A glycine, with no side chain to get in the way, sits beside a proline on the target, an NlpC/P60 domain-containing protein from Priestia koreensis. A 76-residue minibinder lays its second and third helices across this spot and the largely nonpolar surface nearby. All structures and binding effects here are computed predictions, not experimental findings.

Target sequence: MSTETLKNLGSPVPVSDMQPGDLVFFDTYKKDGHVGIYAGNGKFLECQGKTGVYIADMSKGYFQRKFNGRVRRI

Starting binder: MLSEKEQAKAELKKMKKEIKKEKSDEERLKIVTKAVKIMRKFFSKFAGAIRNGDPDYLEIAAEFLDVLNKLADELQ

Structure prediction before any mutation:
């Protein structure tokens, strides 16, 4: 999922107000290099290239460390 | 209620056709914004099933992400 177009959509949302459907951004190989869709309870939907879509956890581990606090609500 | 998944698929198909017709950045942004709003309604209504990885609901969410990914690539 391309992050350059998506990071400018909608309005910024405080992390404390995240709701399912909000876009969440991560600093992977670059700032905002990875984007997902929040699904509640610390889970988010991610796309791993052409291999598919997965539920991942942003409340711990790799994505917790890479989450940069950017949340967009359209 | 049984057609809600099919309604989401139909709307996504229409948006793919619309993005091919018009290429202005402003119009592409409108299409992406509409697609995200449809996805938000779907996630809001079925968040539990999506979180639990229910195959039927995850399939719709994956199709939606595929559409968003293609739209974002075209806007670059």
């Amino acid at each position: 999922m391309s992050t350059e177009t998506l990071k400018n959509l909608g309005s910024p949302v405080p992390v404390s107000d995240m709701q399912p459907g909000d876009l969440v951004f991560f600093d992977t190989y670059k700032k905002d290099g990875h984007v997902g869709i929040y699904a509640g309870n610390g889970k988010f939907l991610e796309c791993q290239g052409k291999t598919g879509v997965y539920i991942a956890d942003m409340s711990k581990g790799y994505f917790q460390r890479k989450f940069n606090g950017r949340v967009r609500r359209i | 209620m049984l057609s809600e998944k099919e309604q989401a698929k139909a709307e996504l198909k229409k948006m793919k056709k619309e993005i091919k017709k018009e290429k202005s950045d402003e119009e592409r942004l409108k299409i992406v914004t509409k697609a995200v709003k449809i996805m938000r309604k779907f996630f809001s209504k079925f968040a539990g099933a999506i979180r639990n990885g229910d195959p039927d609901y995850l399939e719709i969410a994956a199709e939606f992400l595929d559409v968003l990914n293609k739209l974002a690539d075209e806007l670059q």

Each round edits the current lead, the best binder so far, beginning with this one.

In this model, Val36 to Ile appears to leave the binder no better or worse at binding the target. Both side chains reach from helix 2 to the target's Ile74, and the extra carbon finds no new partner. Valine stays.

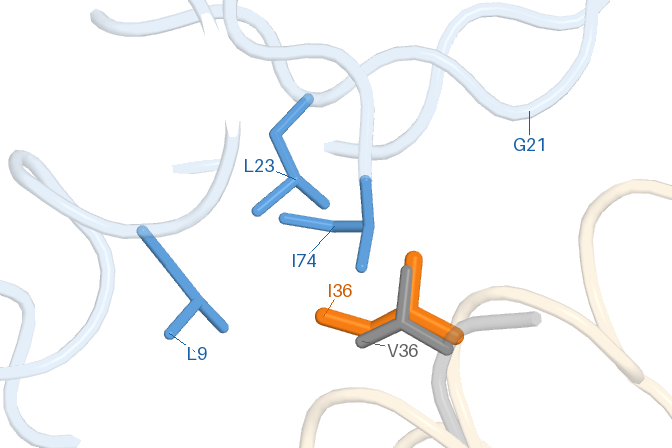
Val36 to Ile, with the old side chain gray, the new one orange, and target residues Leu9, Gly21, Leu23 and Ile74 blue. In every panel, a dashed line is a polar contact in that particular model; the text counts only contacts that most of the models share.

Introduce Leu29 to Ile, Phe43 to His and Ala61 to Glu, and what you get is a predicted decline in binding. Phe43 had covered the target's Pro20, Gly21, Ile37, Ala39 and Leu45, while the other two only grazed the surface. The variant cannot be placed reliably. Adding polar groups to a greasy interface may be the trouble, but no single edit can be blamed.

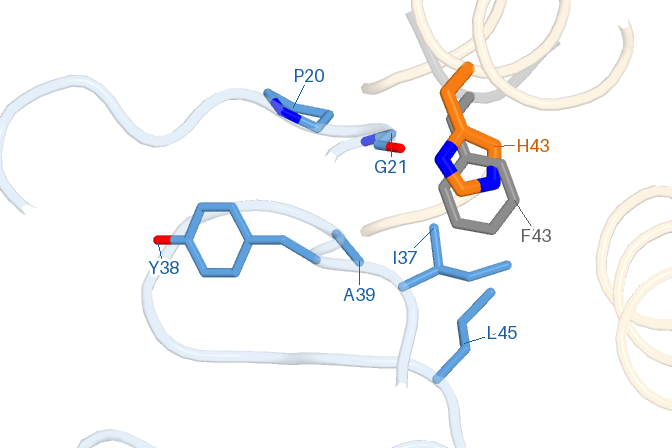
Phe43 to His, with the target's Pro20, Gly21, Ile37 and Leu45.

Here's my read on Ala62 to Ser: probably no real difference in predicted affinity. This helix 3 position loosens its contact with the target's Val53, while the binder's Ile50 and Leu71 pick up the target's Leu45 and Leu9, respectively. The changes may cancel out, and alanine stays.

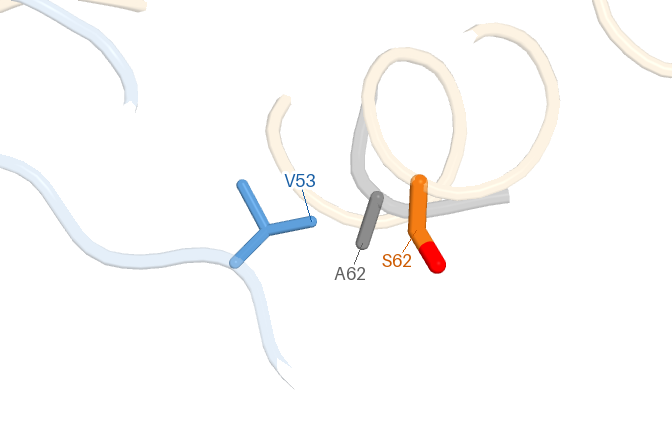
Ala62 to Ser, beside the target's Val53.

Leu58 to Ile appears to leave modelled binding where it was. Either isomer rests against the target's Ile55 from helix 3, so moving the branch seems to offer nothing new. The current lead stands.

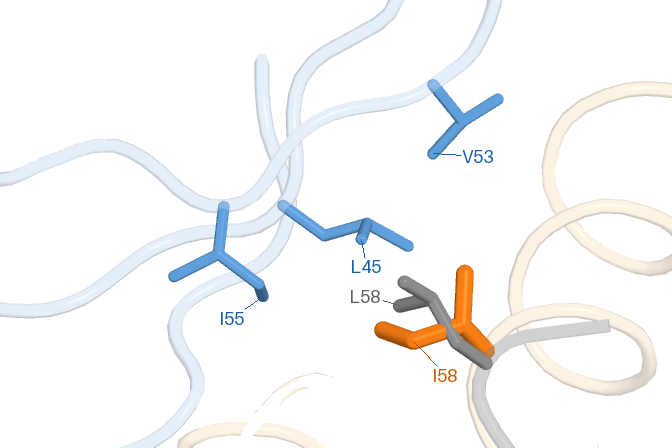
Leu58 to Ile, with the target's Leu45, Val53 and Ile55.

Introduce Leu58 to Phe and you get an improvement in predicted binding. Where leucine met only the target's Ile55, the ring also reaches its Leu45, Val53 and Tyr54. A broad aromatic face probably covers these strand residues better. Elsewhere, the binder gains nonpolar contacts through Ile50 and Ala72, and its Arg40 loses a salt bridge to the target's Asp22. This becomes the current lead.

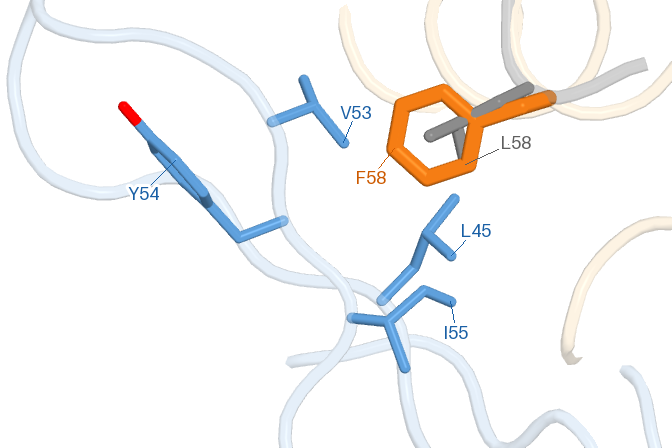
Leu58 to Phe, with the target's Leu45, Val53, Tyr54 and Ile55.

My read on Lys37 to Tyr, Phe43 to Leu and Arg51 to Ser together: probably a large loss in computed affinity. Lys37 had touched the target's Ile74, Phe43 had covered the glycine patch, and Arg51 had hydrogen-bonded to the backbone of the target's Ala39. No dependable arrangement emerges to show which helix 2 change matters, and all are dropped.

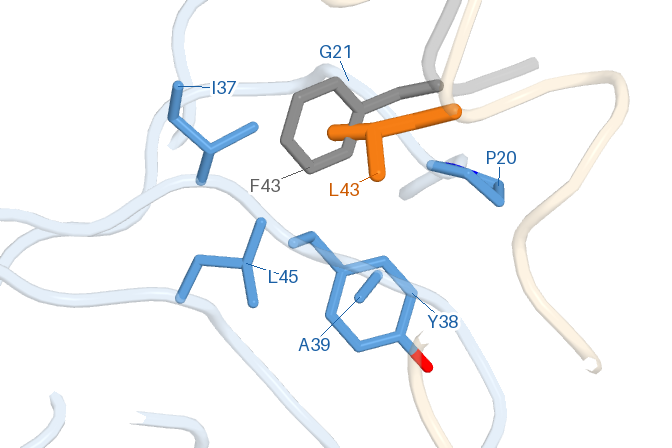
Phe43 to Leu, with the target's Pro20, Gly21, Ile37 and Leu45.

In this model, Asn69 to Leu appears to make the binder better at binding the target. The helix 3 side chain switches from the target's Met1 to its Cys47, a strand residue that plausibly suits a hydrocarbon better than an amide. The binder's Phe64 and Leu68 also gain contacts while its Met39, Ile50 and Leu65 lose some, so the benefit may not be purely local. Leu69 joins the current lead.

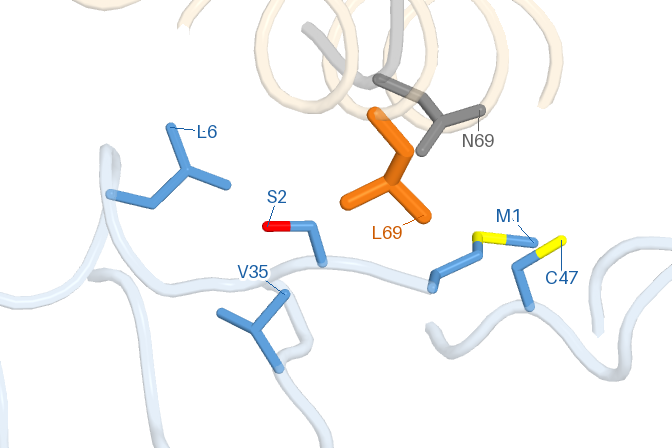
Asn69 to Leu, with the target's Met1, Ser2, Leu6 and Cys47.

Introduce Ala62 to Pro and what you get is a steep decline in predicted binding. Alanine sat against the target's Val53, whereas the proline variant finds no convincing fit. Proline lacks the backbone hydrogen that a helix relies on, so it likely distorts helix 3. Alanine stays.

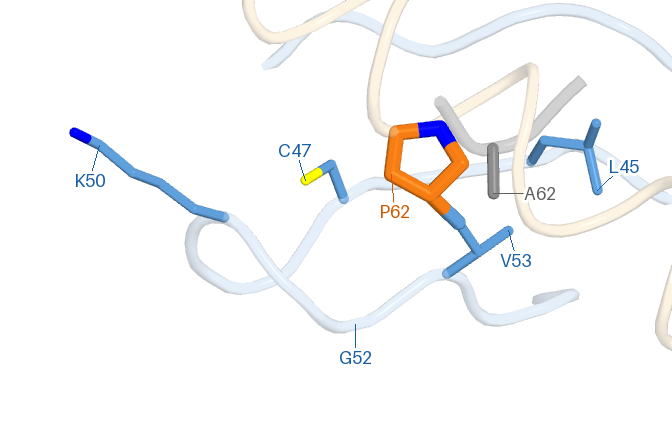
Ala62 to Pro, with the target's Leu45, Cys47 and Val53.

Here's my read on Lys37 to Arg: probably no real change in modelled affinity. Both long, positive side chains lean on the target's Ile74. A new hydrogen bond from the binder's Gln76 to the target's Ser2 comes with some lost packing elsewhere, and the edit is not kept.

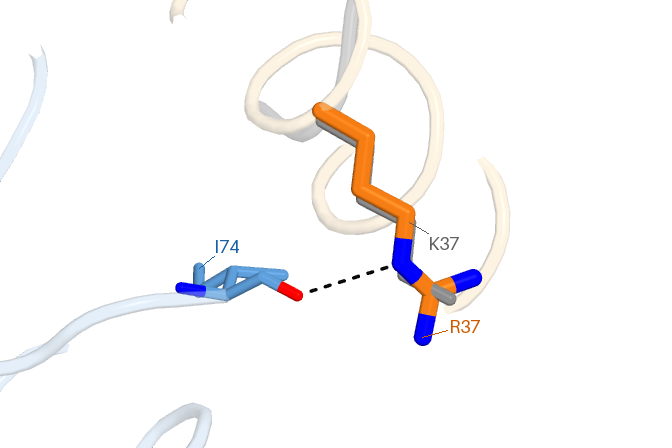
Lys37 to Arg, beside the target's Ile74.

In this model, Phe43 to Trp appears to leave the binder far worse at binding. Phenylalanine lay against the target's Pro20, Gly21, Ile37 and Leu45, but with tryptophan the binder's placement is uncertain. Glycine lets a ring come close to the backbone, and the larger double ring may not fit that space. Phenylalanine stays.

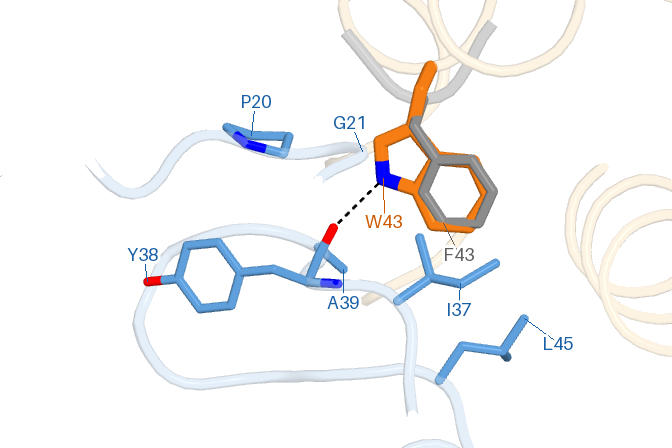
Phe43 to Trp, with the target's Pro20, Gly21, Ile37 and Leu45.

Change Gln76 to Arg and you get essentially no shift in predicted binding. At the binder's tail, glutamine only brushed the target's Thr5, and arginine forms no lasting contact. Little seems to be at stake here, and the current lead is unchanged.

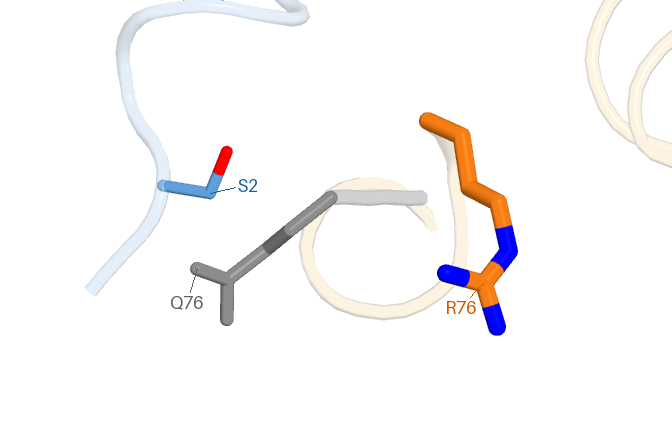
Gln76 to Arg, with the target's Ser2.

My read on Ala61 to Arg: probably a large loss in predicted affinity. Alanine just skimmed the target's Leu45 from helix 3, and the edited binder has no clear docking position. A long, charged side chain may lack both room and water beside that leucine, which would also fit the earlier decline involving glutamate here. The edit is discarded.

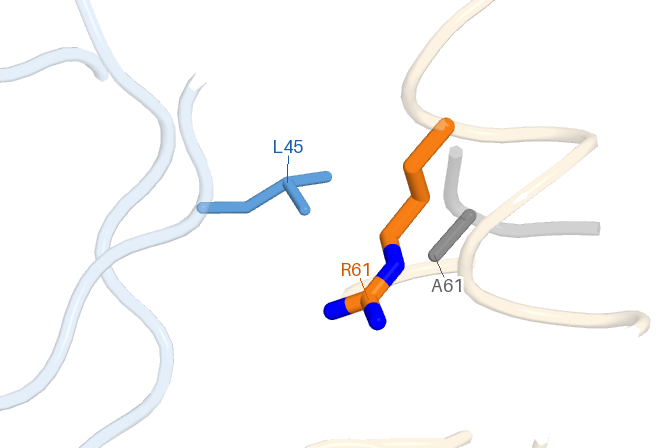
Ala61 to Arg, beside the target's Leu45.

In this model, Thr33 to Ser, Phe58 to Leu and Leu69 to Ala appear to leave binding far weaker. The old residues met the target at Ile74, around Val53 and at Cys47, respectively, and their replacements yield no trustworthy complex. Each edit shrinks a side chain, so lost packing is a reasonable guess, though this round cannot divide the blame. None is kept.

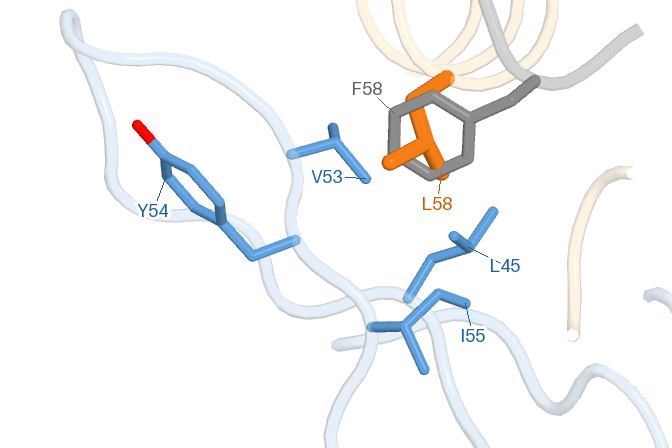
Phe58 to Leu, with the target's Leu45, Val53, Tyr54 and Ile55.

Introduce Ala72 to Val and the prediction is no real shift in binding. Near the end of helix 3, valine keeps alanine's contacts with the target's Thr5 and Leu6 and adds its Ser2. Meanwhile the binder's Leu68 loses the target's Leu6, perhaps offsetting the gain. Alanine stays.

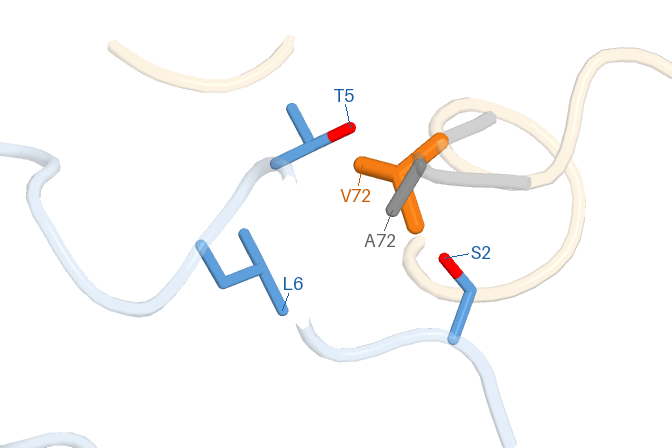
Ala72 to Val, with the target's Ser2, Thr5 and Leu6.

Here's my read on Leu68 to Ile: probably a large gain in computed affinity. Both isomers touch the target's Leu6 from helix 3, so the local contact doesn't explain it. Over on helix 2, the binder's Val36 gains the target's Leu9 and Leu23, and the binder's Met39 reaches the target's Gly21. The binder's Arg40 also leaves the target's like-charged Arg73. The helices may be settling more comfortably as a pair. Ile68 enters the current lead.

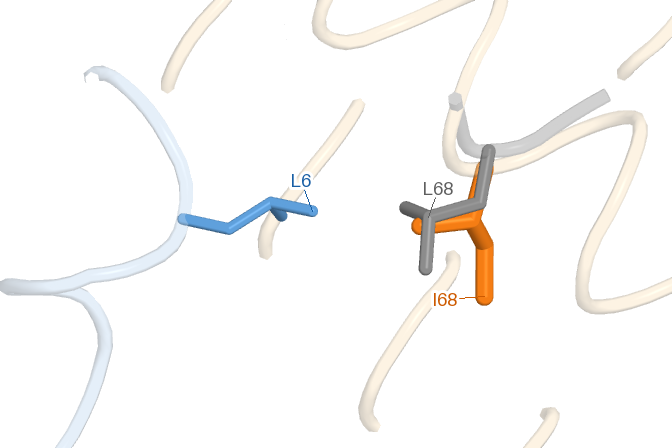
Leu68 to Ile, beside the target's Leu6.

Phe43 to Val appears to leave the binder worse at binding in this model. Valine still meets the target's Pro20, Gly21 and Ile37 but falls short of its Leu45, and the binder's Met39 and Leu65 lose contacts too. Being nonpolar is apparently not enough without the reach, so phenylalanine stays.

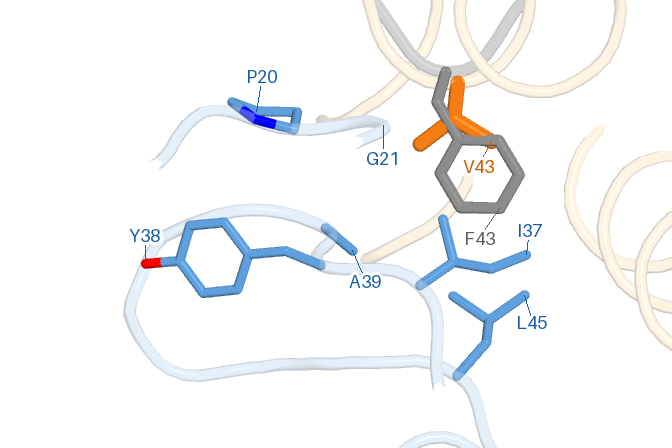
Phe43 to Val, with the target's Pro20, Gly21, Ile37 and Leu45.

Introduce Thr33 to Ile, Lys37 to Glu and Leu75 to Val, and you get an improvement in predicted binding. Ile33 keeps threonine's contact with the target's Ile74 and adds the target's Leu9. Glu37 largely withdraws from that same Ile74, and Val75 trades a glancing touch on the target's Met1 for packing against its Thr5. Better nonpolar coverage may be responsible, but the credit belongs to the set, which is carried forward whole.

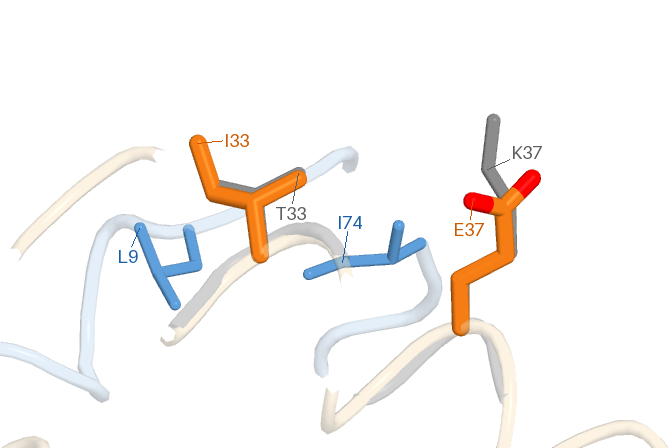
Thr33 to Ile and Lys37 to Glu, with the target's Leu9 and Ile74.

My read on Arg51 to His: probably a large loss in modelled affinity. Histidine retains the backbone hydrogen bond to the target's Ala39 and the packing against its Ala39, Asn41 and Lys43. The binder's Met39 and Leu65 lose the target's Gly21 and Cys47, respectively, but the contacts don't account for so big a drop. Arginine stays.

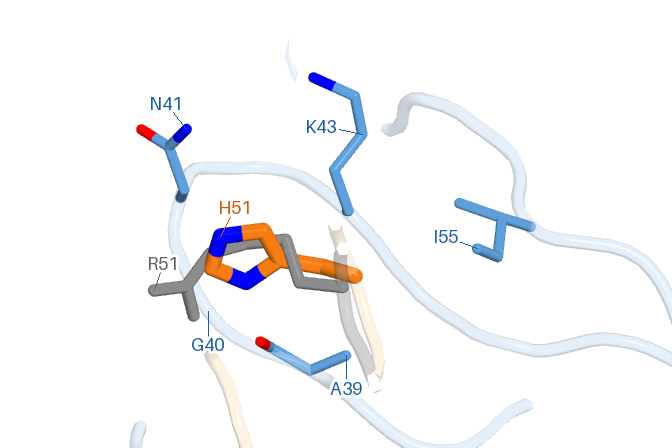
Arg51 to His, with the target's Ala39, Gly40, Asn41 and Lys43.

In this model, Arg51 to Ile appears to leave the binder no better or worse. Isoleucine gives up the hydrogen bond and the target's Asn41 and Lys43, resting on its Ala39 and Gly40. Neither that bond nor the positive charge seems essential, then. The current lead stands.

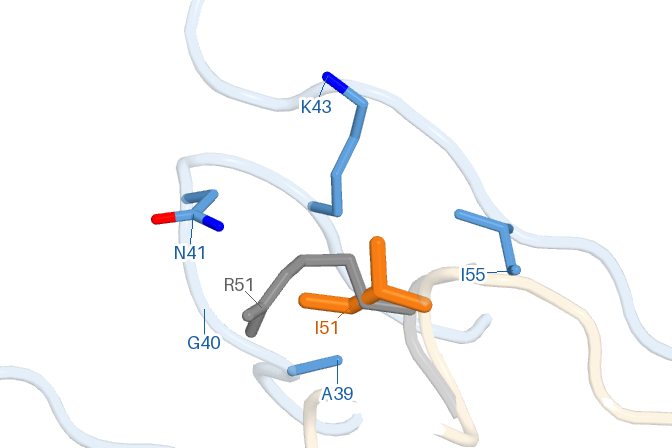
Arg51 to Ile, with the target's Ala39, Gly40, Asn41 and Lys43.

The best design overall carries Thr33 to Ile, Lys37 to Glu, Leu58 to Phe, Leu68 to Ile, Asn69 to Leu and Leu75 to Val. It is predicted to bind far better than the start, with a confidently modelled interface.

Final binder: MLSEKEQAKAELKKMKKEIKKEKSDEERLKIVIKAVEIMRKFFSKFAGAIRNGDPDYFEIAAEFLDVILKLADEVQ

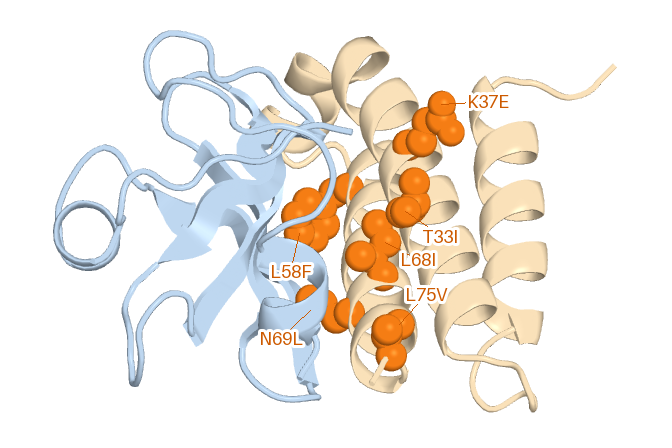
The final complex, with the target pale blue, the binder pale orange and side chains that differ from the start as orange spheres.

What the predictions favor against this target is a nonpolar face with carefully sized side chains. They prefer phenylalanine at binder position 43, spanning the target's Pro20, Gly21, Ile37 and Leu45, and again at 58, over the target's Val53 to Ile55. The binder's Val36, Met39 and Leu65 fill out that face. Isoleucine is favored at binder position 68 and leucine at 69, although Leu69 has no steady target contact in the final model. The binder's Ile33, Glu37 and Val75 are supported only as a group, and its position 51 accepts arginine or isoleucine.

The predictions also favor keeping binder positions 61 and 62 small. The substitutions to avoid are arginine at 61, proline at 62, histidine at 51, and either the bulkier tryptophan or the shorter valine at 43.